# Minibinder variants against a ChsH2 rubredoxin-like zinc ribbon protein

The target is a ChsH2 rubredoxin-like zinc ribbon domain-containing protein from a Thorarchaeota archaeon.

Target sequence: MSNIRIKASKCQECDKVIVPPRDLCPYCRHKSTGTNLIELRNEGEVLSFTELHKPPEGFNSPLKMALVKLEYDAVVLCLGAEDFNSQVEIGSLVNLTYDSEGRVRFSLE

Starting binder: GKFYEFRFNFKKKKGIINVTVRIYLDGKEVEVYEYEYDYDDYEYDEEFELTLRERMKKDELKPIAFDIVEQTLNIFYGIPFNQ

Predicted starting complex, target first:
Amino acid sequence: MSNIRIKASKCQECDKVIVPPRDLCPYCRHKSTGTNLIELRNEGEVLSFTELHKPPEGFNSPLKMALVKLEYDAVVLCLGAEDFNSQVEIGSLVNLTYDSEGRVRFSLE
Amino acid sequence: GKFYEFRFNFKKKKGIINVTVRIYLDGKEVEVYEYEYDYDDYEYDEEFELTLRERMKKDELKPIAFDIVEQTLNIFYGIPFNQ
Repeated sequence: MSNIRIKASKCQECDKVIVPPRDLCPYCRHKSTGTNLIELRNEGEVLSFTELHKPPEGFNSPLKMALVKLEYDAVVLCLGAEDFNSQVEIGSLVNLTYDSEGRVRFSLE
Repeated sequence: GKFYEFRFNFKKKKGIINVTVRIYLDGKEVEVYEYEYDYDDYEYDEEFELTLRERMKKDELKPIAFDIVEQTLNIFYGIPFNQ
């Protein structure tokens, strides 16, 4: 059972919730310079899933990746948990954690 | 909204990362975005792709594409988010 919270920012202009937190909103870019740091539940739903068989330098192959939707419709790019070997599909429910390097990882709920 | 498919291509060569985002509706390409980033590693060429398929409005396409590009570059290349 995890009480992990996912750090995000909320844009003061358009109210989009952005993960990881950003000083500049990728949506309105010219209107928000402030960050309202908030914390989200770590539960999400897989929108897209990809497996990279030739990932960039410094990553183990194959590398599992997913785009995950969190509360407030925030979308975050996640890596599979380091010991993750389960099948994942669009619509899978996942929990997110931070790895030792601060990256967001997913595992099945 | 309509179901769009995004294909993100990331290509690192000669100290530059080129990103192409192609967006499809019903198998037909409807948008293309291109981005270029300087990067201080000349030793390895790399290329990989990501996909996203999701219902959204037409005016959401470019912002979400840019957001995913920034997240990807930050994860794989440590490029800071735009200030």

Nothing here has been assayed: all structures and effects on binding are model predictions.

## Tyrosine in place of Phe66, lysine in place of Gln71

Both positions lie in the binder's helix. Phe66 has no steady target contact, while Gln71 hydrogen-bonds to the backbone of target Val19, Val75 and Leu77. The pair is predicted to be strongly affinity-reducing, and no reliable binding pose emerges. Lysine probably cannot replace an amide that both donates and accepts hydrogen bonds, though the tyrosine may also be responsible.

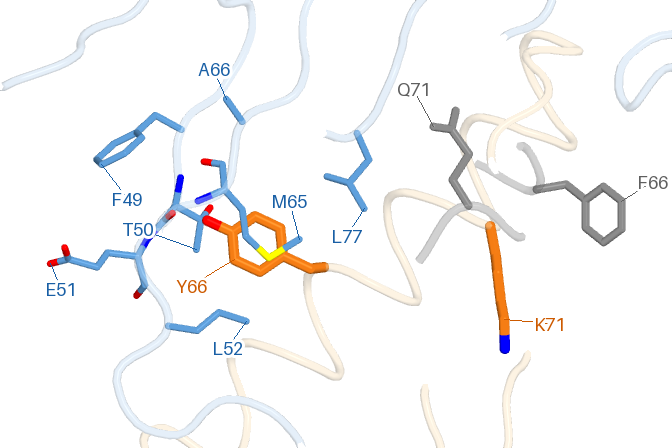
Tyr66 and Lys71 overlaid on the earlier pose near target Leu52, Met65 and Leu77, with old side chains gray, new ones orange and target residues blue. In every panel, a dashed line is a polar contact in that particular model; some don't hold up in repeat predictions, and the text doesn't count them.

## Lysine in place of Glu46, methionine in place of Leu52

On the binder's fourth strand, Glu46 rests against target Pro56, and Leu52 against target Leu47 and Leu67. For this variant, predicted affinity stays about level with the current lead, the starting binder. Lys46 only grazes target Pro55. Met52 keeps the leucine's partners, suggesting that a flexible nonpolar chain can serve here.

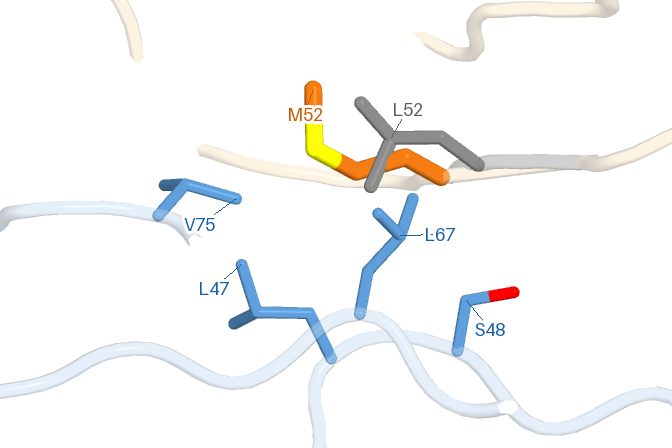
Methionine in place of Leu52, beside target Leu47 and Leu67.

## Glycine in place of Asp67, methionine in place of Thr72

In the helix, Asp67 forms a salt bridge with target Arg22, and Thr72 touches target Leu77. Introduced into the current lead, the mutations produce little net change in modelled binding. Gly67 hydrogen-bonds to Arg22 through its backbone and Met72 still meets Leu77, while binder Gln71 loses its bonds to target Val19 and Val75. The salt bridge seems dispensable, at least in this pairing.

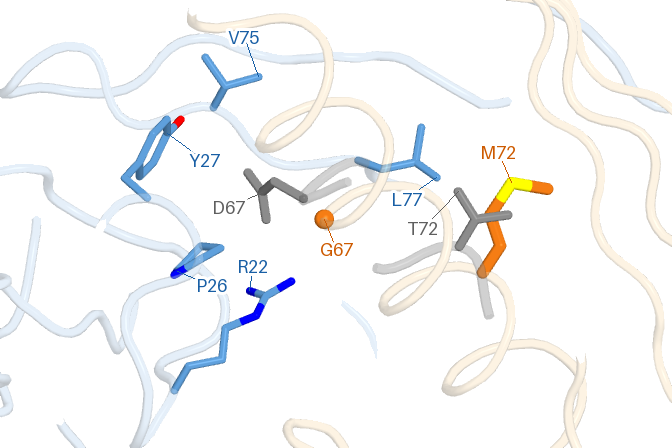
Gly67 and Met72 with target Arg22, Pro26 and Leu77.

## Aspartate in place of Glu46, glutamine in place of Phe76

Binder Glu46 touches target Pro56, and helix residue Phe76 sits among target Pro56, Phe59, Leu63 and Met65. With both mutations, the target is expected to find the binder an essentially unchanged partner. Asp46 brushes target Lys54, and Gln76 lies against target Leu52 and Met65. The ring's hydrophobic contacts largely disappear, so one mutation may be masking the other.

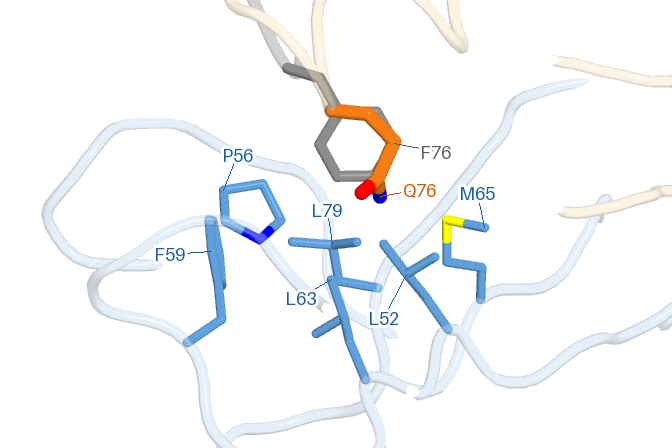
Glutamine in place of Phe76, among target Leu52, Phe59, Leu63 and Met65.

## Aspartate in place of Pro63

Helix residue Pro63 lies against target Tyr27. The mutation is predicted to be strongly affinity-reducing, leaving no dependable pose. Proline packs well on aromatic rings and restrains the backbone, and a charged aspartate likely supplies neither benefit.

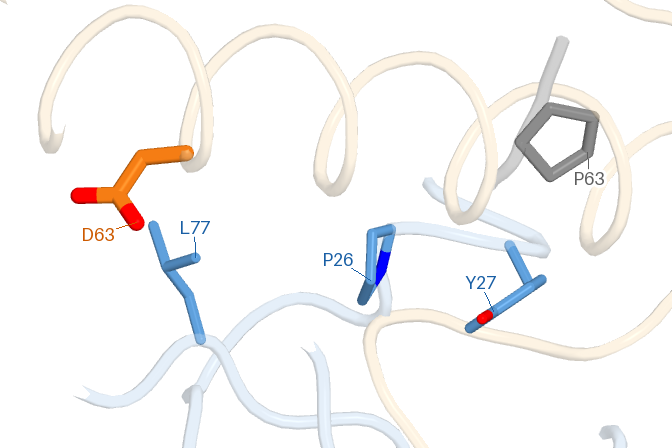
Asp63 overlaid on the earlier pose, near target Pro26 and Tyr27.

## Leucine in place of Glu60

Glu60, in the binder's helix, only skims target Lys16. For this variant, computed affinity falls sharply relative to the current lead. The binder shifts, and the Leu60 backbone bonds to target Arg29. Binder Phe3 and Phe6 find new contacts, while its Glu46, Phe48 and Leu50 leave target Pro56, Leu52 and Thr50, respectively. An exposed leucine may favor a poorer docking arrangement.

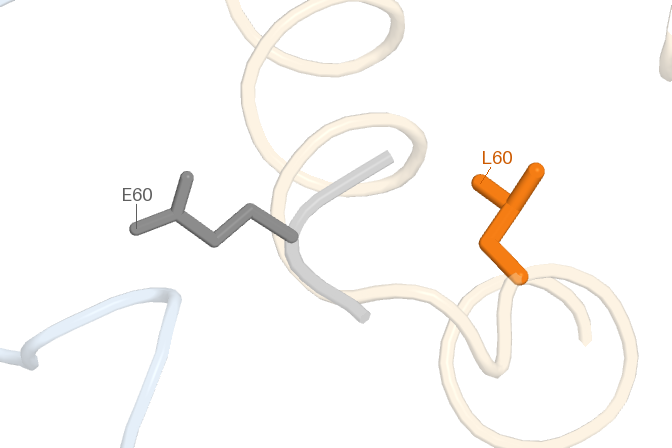
Leucine in place of Glu60, with the old binder overlaid on the new pose and no target residue close enough to draw.

## Arginine in place of Glu46

Strand residue Glu46 leans on target Pro56. Introduced into the current lead, arginine produces no appreciable change in predicted binding. It lies along target Lys54 and bonds to that residue's backbone, while binder Leu50 loses touch with target Thr50. Charge appears to matter little here.

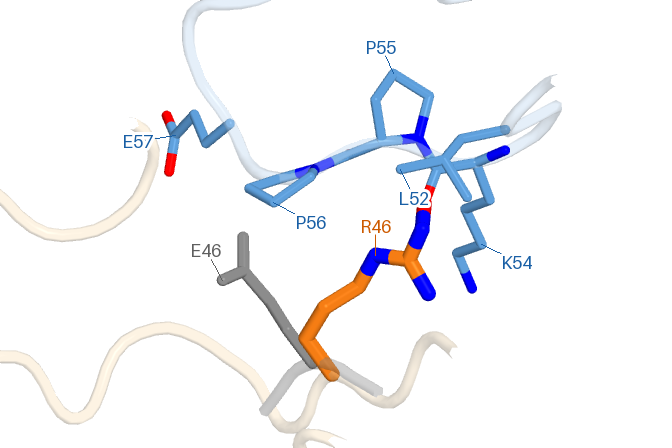
Arginine in place of Glu46, beside target Lys54 and Pro56.

## Glutamate in place of Lys2

Lys2, on the binder's first strand, has no lasting target contact. If glutamate is put here, the target is expected to find the binder much the same partner. Glu2 also stays clear of the interface, which probably explains the tolerance, although binder Leu50 slips off target Thr50.

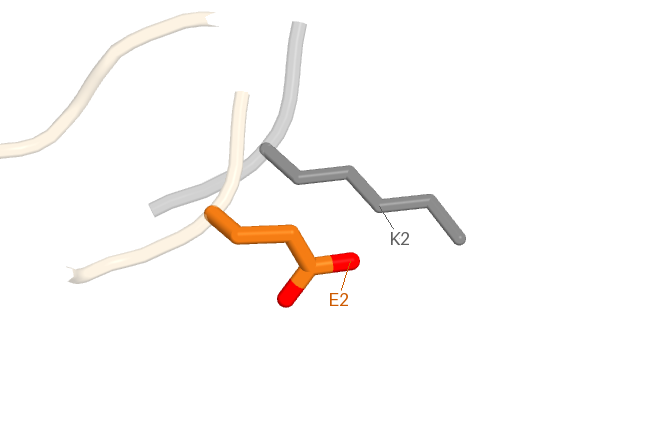
Glutamate in place of Lys2, with no target residue close enough to draw.

## Tyrosine in place of Pro63 and of Phe66

In the helix, Pro63 meets target Tyr27 and Phe66 has no consistent partner. The pair is predicted to be strongly affinity-reducing, and the model cannot place the binder with confidence. As with aspartate at 63, losing the proline could be enough, but Tyr66 is also a suspect.

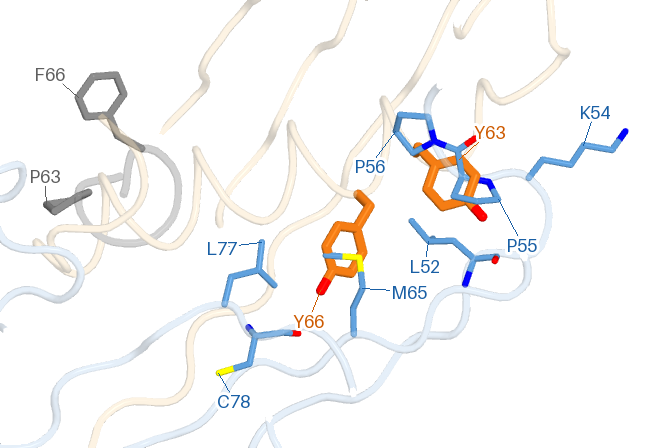
Tyr63 and Tyr66 overlaid on the earlier pose, near target Leu52, Pro56 and Met65.

## Histidine in place of Phe48, tyrosine in place of Phe66

Strand residue Phe48 contacts target Leu52, while helix residue Phe66 makes no steady contact. For this variant, predicted affinity falls far below the current lead's, again without a reliable pose. Histidine is a more polar partner for leucine, which may matter. Every variant with Tyr66 fares this way, but none tests it alone.

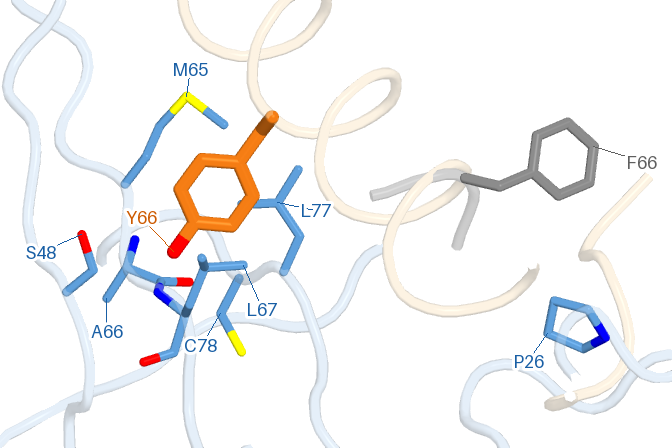
Tyr66 overlaid on the earlier pose, near target Pro26, Met65 and Leu67.

## Aspartate in place of Glu46

This mutation shortens the strand side chain that touches target Pro56. Introduced alone, it produces a gain in modelled binding, and the variant becomes the current lead.

Asp46 only grazes target Pro56 and Glu57, but its neighbors rearrange. Binder Tyr44 reaches target Glu57, binder Thr51 moves its backbone bond from target Ser48 to Thr50, and binder Leu52 settles on Ser48. In the helix, Gln71 loses target Val75 and Thr72 loses target Leu77. The gain may come from the reseated strand, and it hints that Gln76 offset a benefit in the earlier pairing.

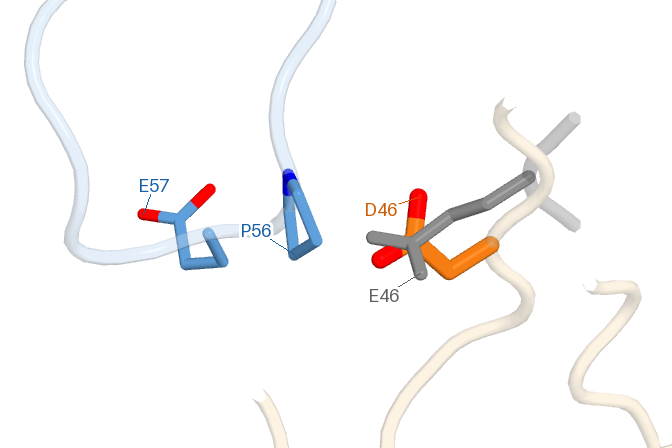
Aspartate in place of Glu46, beside target Pro56 and Glu57.

## Isoleucine in place of Leu52

In the current lead, binder Leu52 rests on target Ser48 and Thr50. With isoleucine, the target is expected to find the binder a looser partner. Ile52 makes only glancing contact with target Ser48 and Leu67, and binder Tyr44 leaves target Glu57. Branching next to the backbone probably fits less well than the shapes of leucine or methionine.

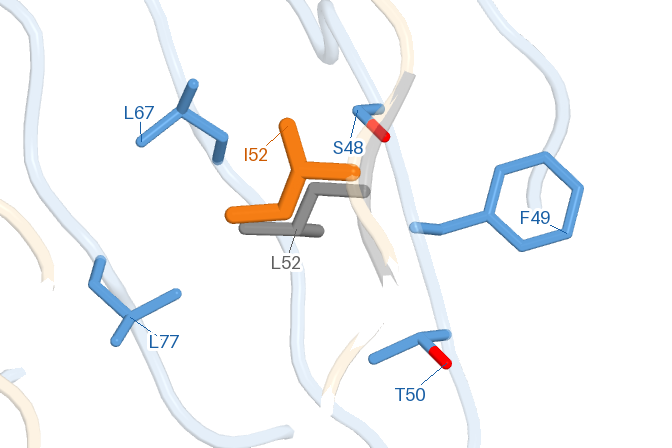
Isoleucine in place of Leu52, near target Ser48, Thr50 and Leu67.

## Glutamine in place of Leu52

This mutation makes the binder side chain over target Ser48 and Thr50 polar. It is predicted to be affinity-reducing. Gln52 lies against target Leu67, and binder Thr51 and Arg53 lose their backbone bonds to target Thr50 and Ser48, although binder Glu60 gains a salt bridge with target Lys16. A nonpolar side chain seems to help hold the strands together.

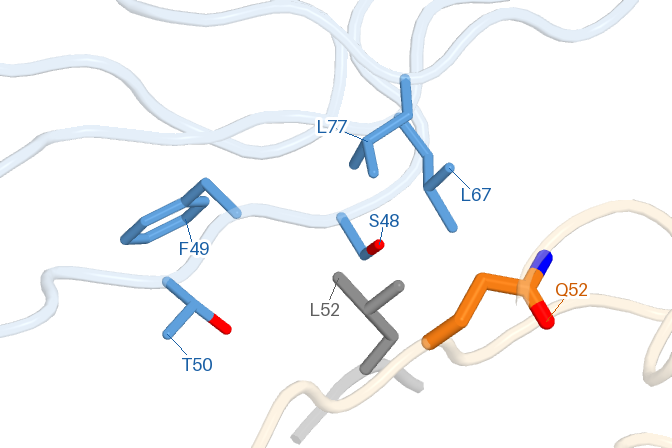
Glutamine in place of Leu52, near target Ser48, Thr50 and Leu67.

## Aspartate in place of Tyr44, phenylalanine in place of Asp46

Binder loop residue Tyr44 contacts target Glu57, and Asp46 brushes target Pro56 and Glu57. For this variant, computed affinity stays roughly level with the current lead. Phe46 packs against target Leu52, Pro55 and Pro56, while Asp44 brings a like charge close to Glu57. Added packing and repulsion may cancel, though the strand's contacts also shift.

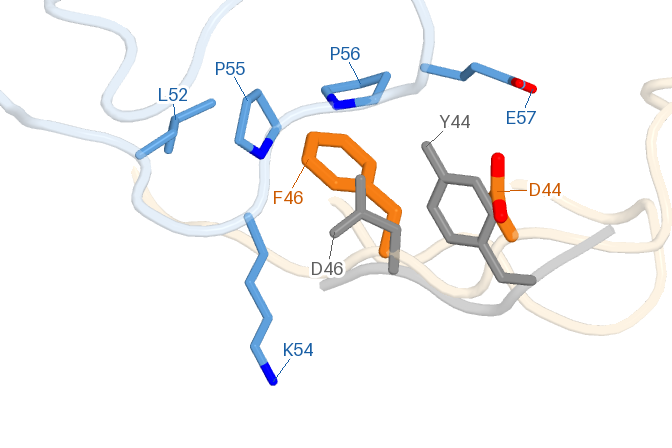
Asp44 and Phe46 near target Pro55, Pro56 and Glu57, with the old binder overlaid on the new pose.

## Arginine in place of Thr51

Binder Thr51 makes a backbone hydrogen bond to target Thr50. Introduced into the current lead, arginine produces a loss in predicted binding. The bond disappears and Arg51 scarcely reaches Thr50. Threonine favors an extended strand, so it may position the backbone better.

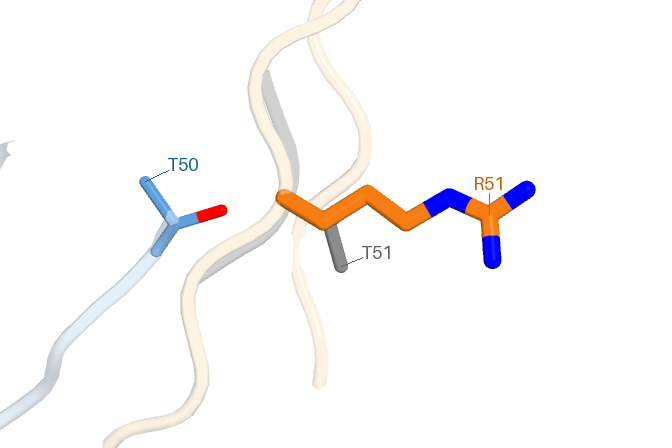
Arginine in place of Thr51, beside target Thr50.

## Alanine in place of Phe66

In the current lead, helix residue Phe66 sits against target Pro26 and Arg29. With alanine here, the binder is expected to be a looser partner. Ala66 holds no steady contact, and binder Thr51 and Leu52 both lose target Thr50. The ring probably steadies the whole pose as well as covering this patch.

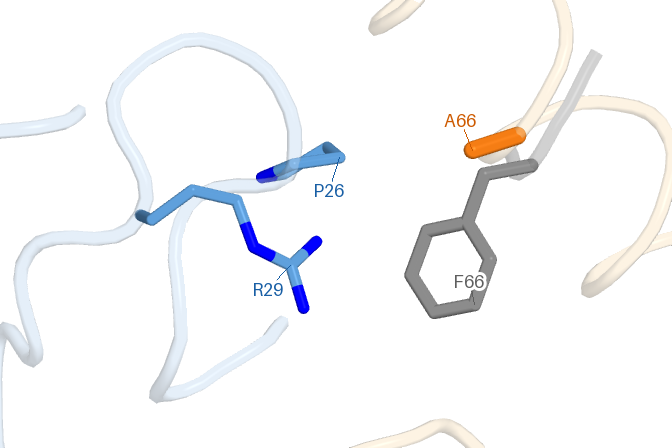
Alanine in place of Phe66, near target Pro26 and Arg29.

## Leucine in place of Glu54, proline in place of Phe81

Binder strand residue Glu54 touches target Leu47, and loop residue Phe81 lies on target Pro20 and Arg22. The pair is predicted to be affinity-enhancing and joins Asp46 in the current lead.

Leu54 contacts target Leu47, Ser48 and Leu67, while Pro81 keeps the phenylalanine's partners. Binder Asp67 gains target Tyr27, and binder Gln71 regains its bond to target Val75. Leucine plausibly suits this hydrophobic patch better than a carboxylate, and proline may stiffen the loop, but neither is tested alone.

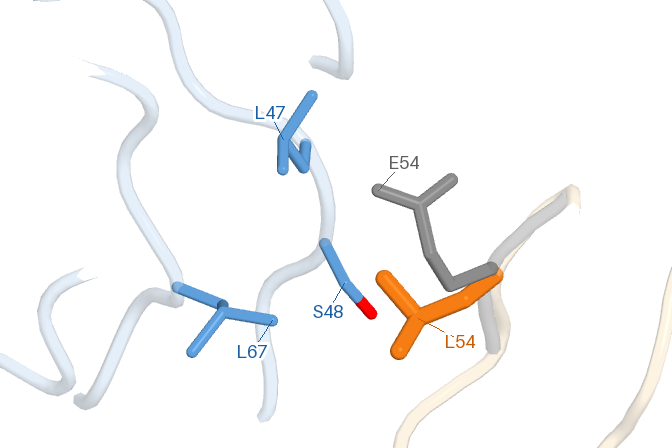
Leucine in place of Glu54, among target Leu47, Ser48 and Leu67.

## Aspartate in place of Phe48, glutamate in place of Ile75

Binder Phe48 covers target Leu52 and Pro56. Helix residue Ile75 contacts target Leu77 and Leu79, and its backbone bonds to target Arg103. For this variant, predicted affinity falls steeply relative to the current lead. Asp48 barely reaches Pro56, while Glu75 forms a salt bridge with Arg103 but leaves Leu77. The ion pair apparently cannot pay for placing charges on hydrophobic surfaces, though the two effects cannot be separated.

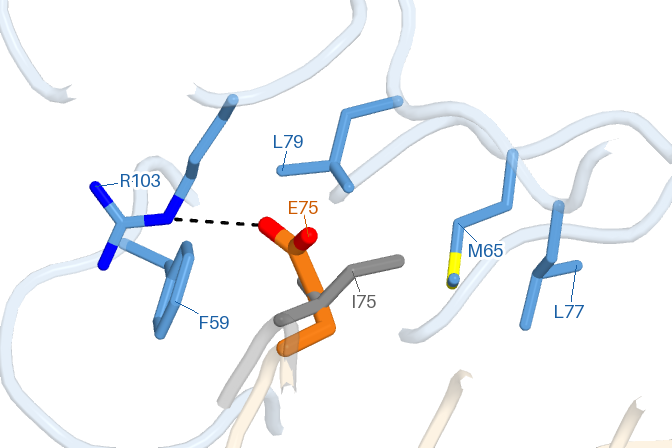
Glutamate in place of Ile75, near target Leu77, Leu79 and Arg103.

## Final design

The best design carries Asp46, Leu54 and Pro81. It is predicted to bind far better than the starting binder, with a confidently modelled interface.

Final binder: GKFYEFRFNFKKKKGIINVTVRIYLDGKEVEVYEYEYDYDDYEYDDEFELTLRLRMKKDELKPIAFDIVEQTLNIFYGIPPNQ

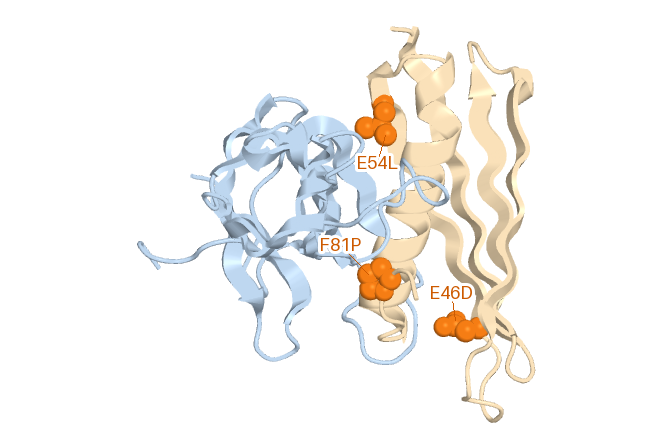
The final complex, with the target pale blue, the binder pale orange and the mutated side chains as orange spheres.

## What the target wants

The predictions favor a binder strand paired with target Ser48 and Thr50 through the backbones of Arg53 and Thr51. Along that strand, they favor phenylalanine at 48 over target Leu52 and Pro56, threonine at 51, and leucine at 52 and 54. Aspartate improves on glutamate at 46, a position that otherwise seems permissive.

In the binder's helix, they favor Pro63 against target Tyr27, Phe66 against target Pro26 and Arg29, and Gln71 bonding to the target backbone. Binder Ile75 and Phe76 cover the hydrophobic surface around target Leu77, Leu79 and Met65. Binder Asp67 and Glu70 pair with target Arg22, though Asp67 appears replaceable, and loop residue Pro81 rests on target Pro20 and Arg22.

The models disfavor aspartate at binder position 63, leucine at 60, arginine at 51, isoleucine or glutamine at 52, and alanine at 66. Tyrosine at 63 or 66, lysine at 71, polar residues at 48 and glutamate at 75 also look risky, although that evidence comes only from paired mutations.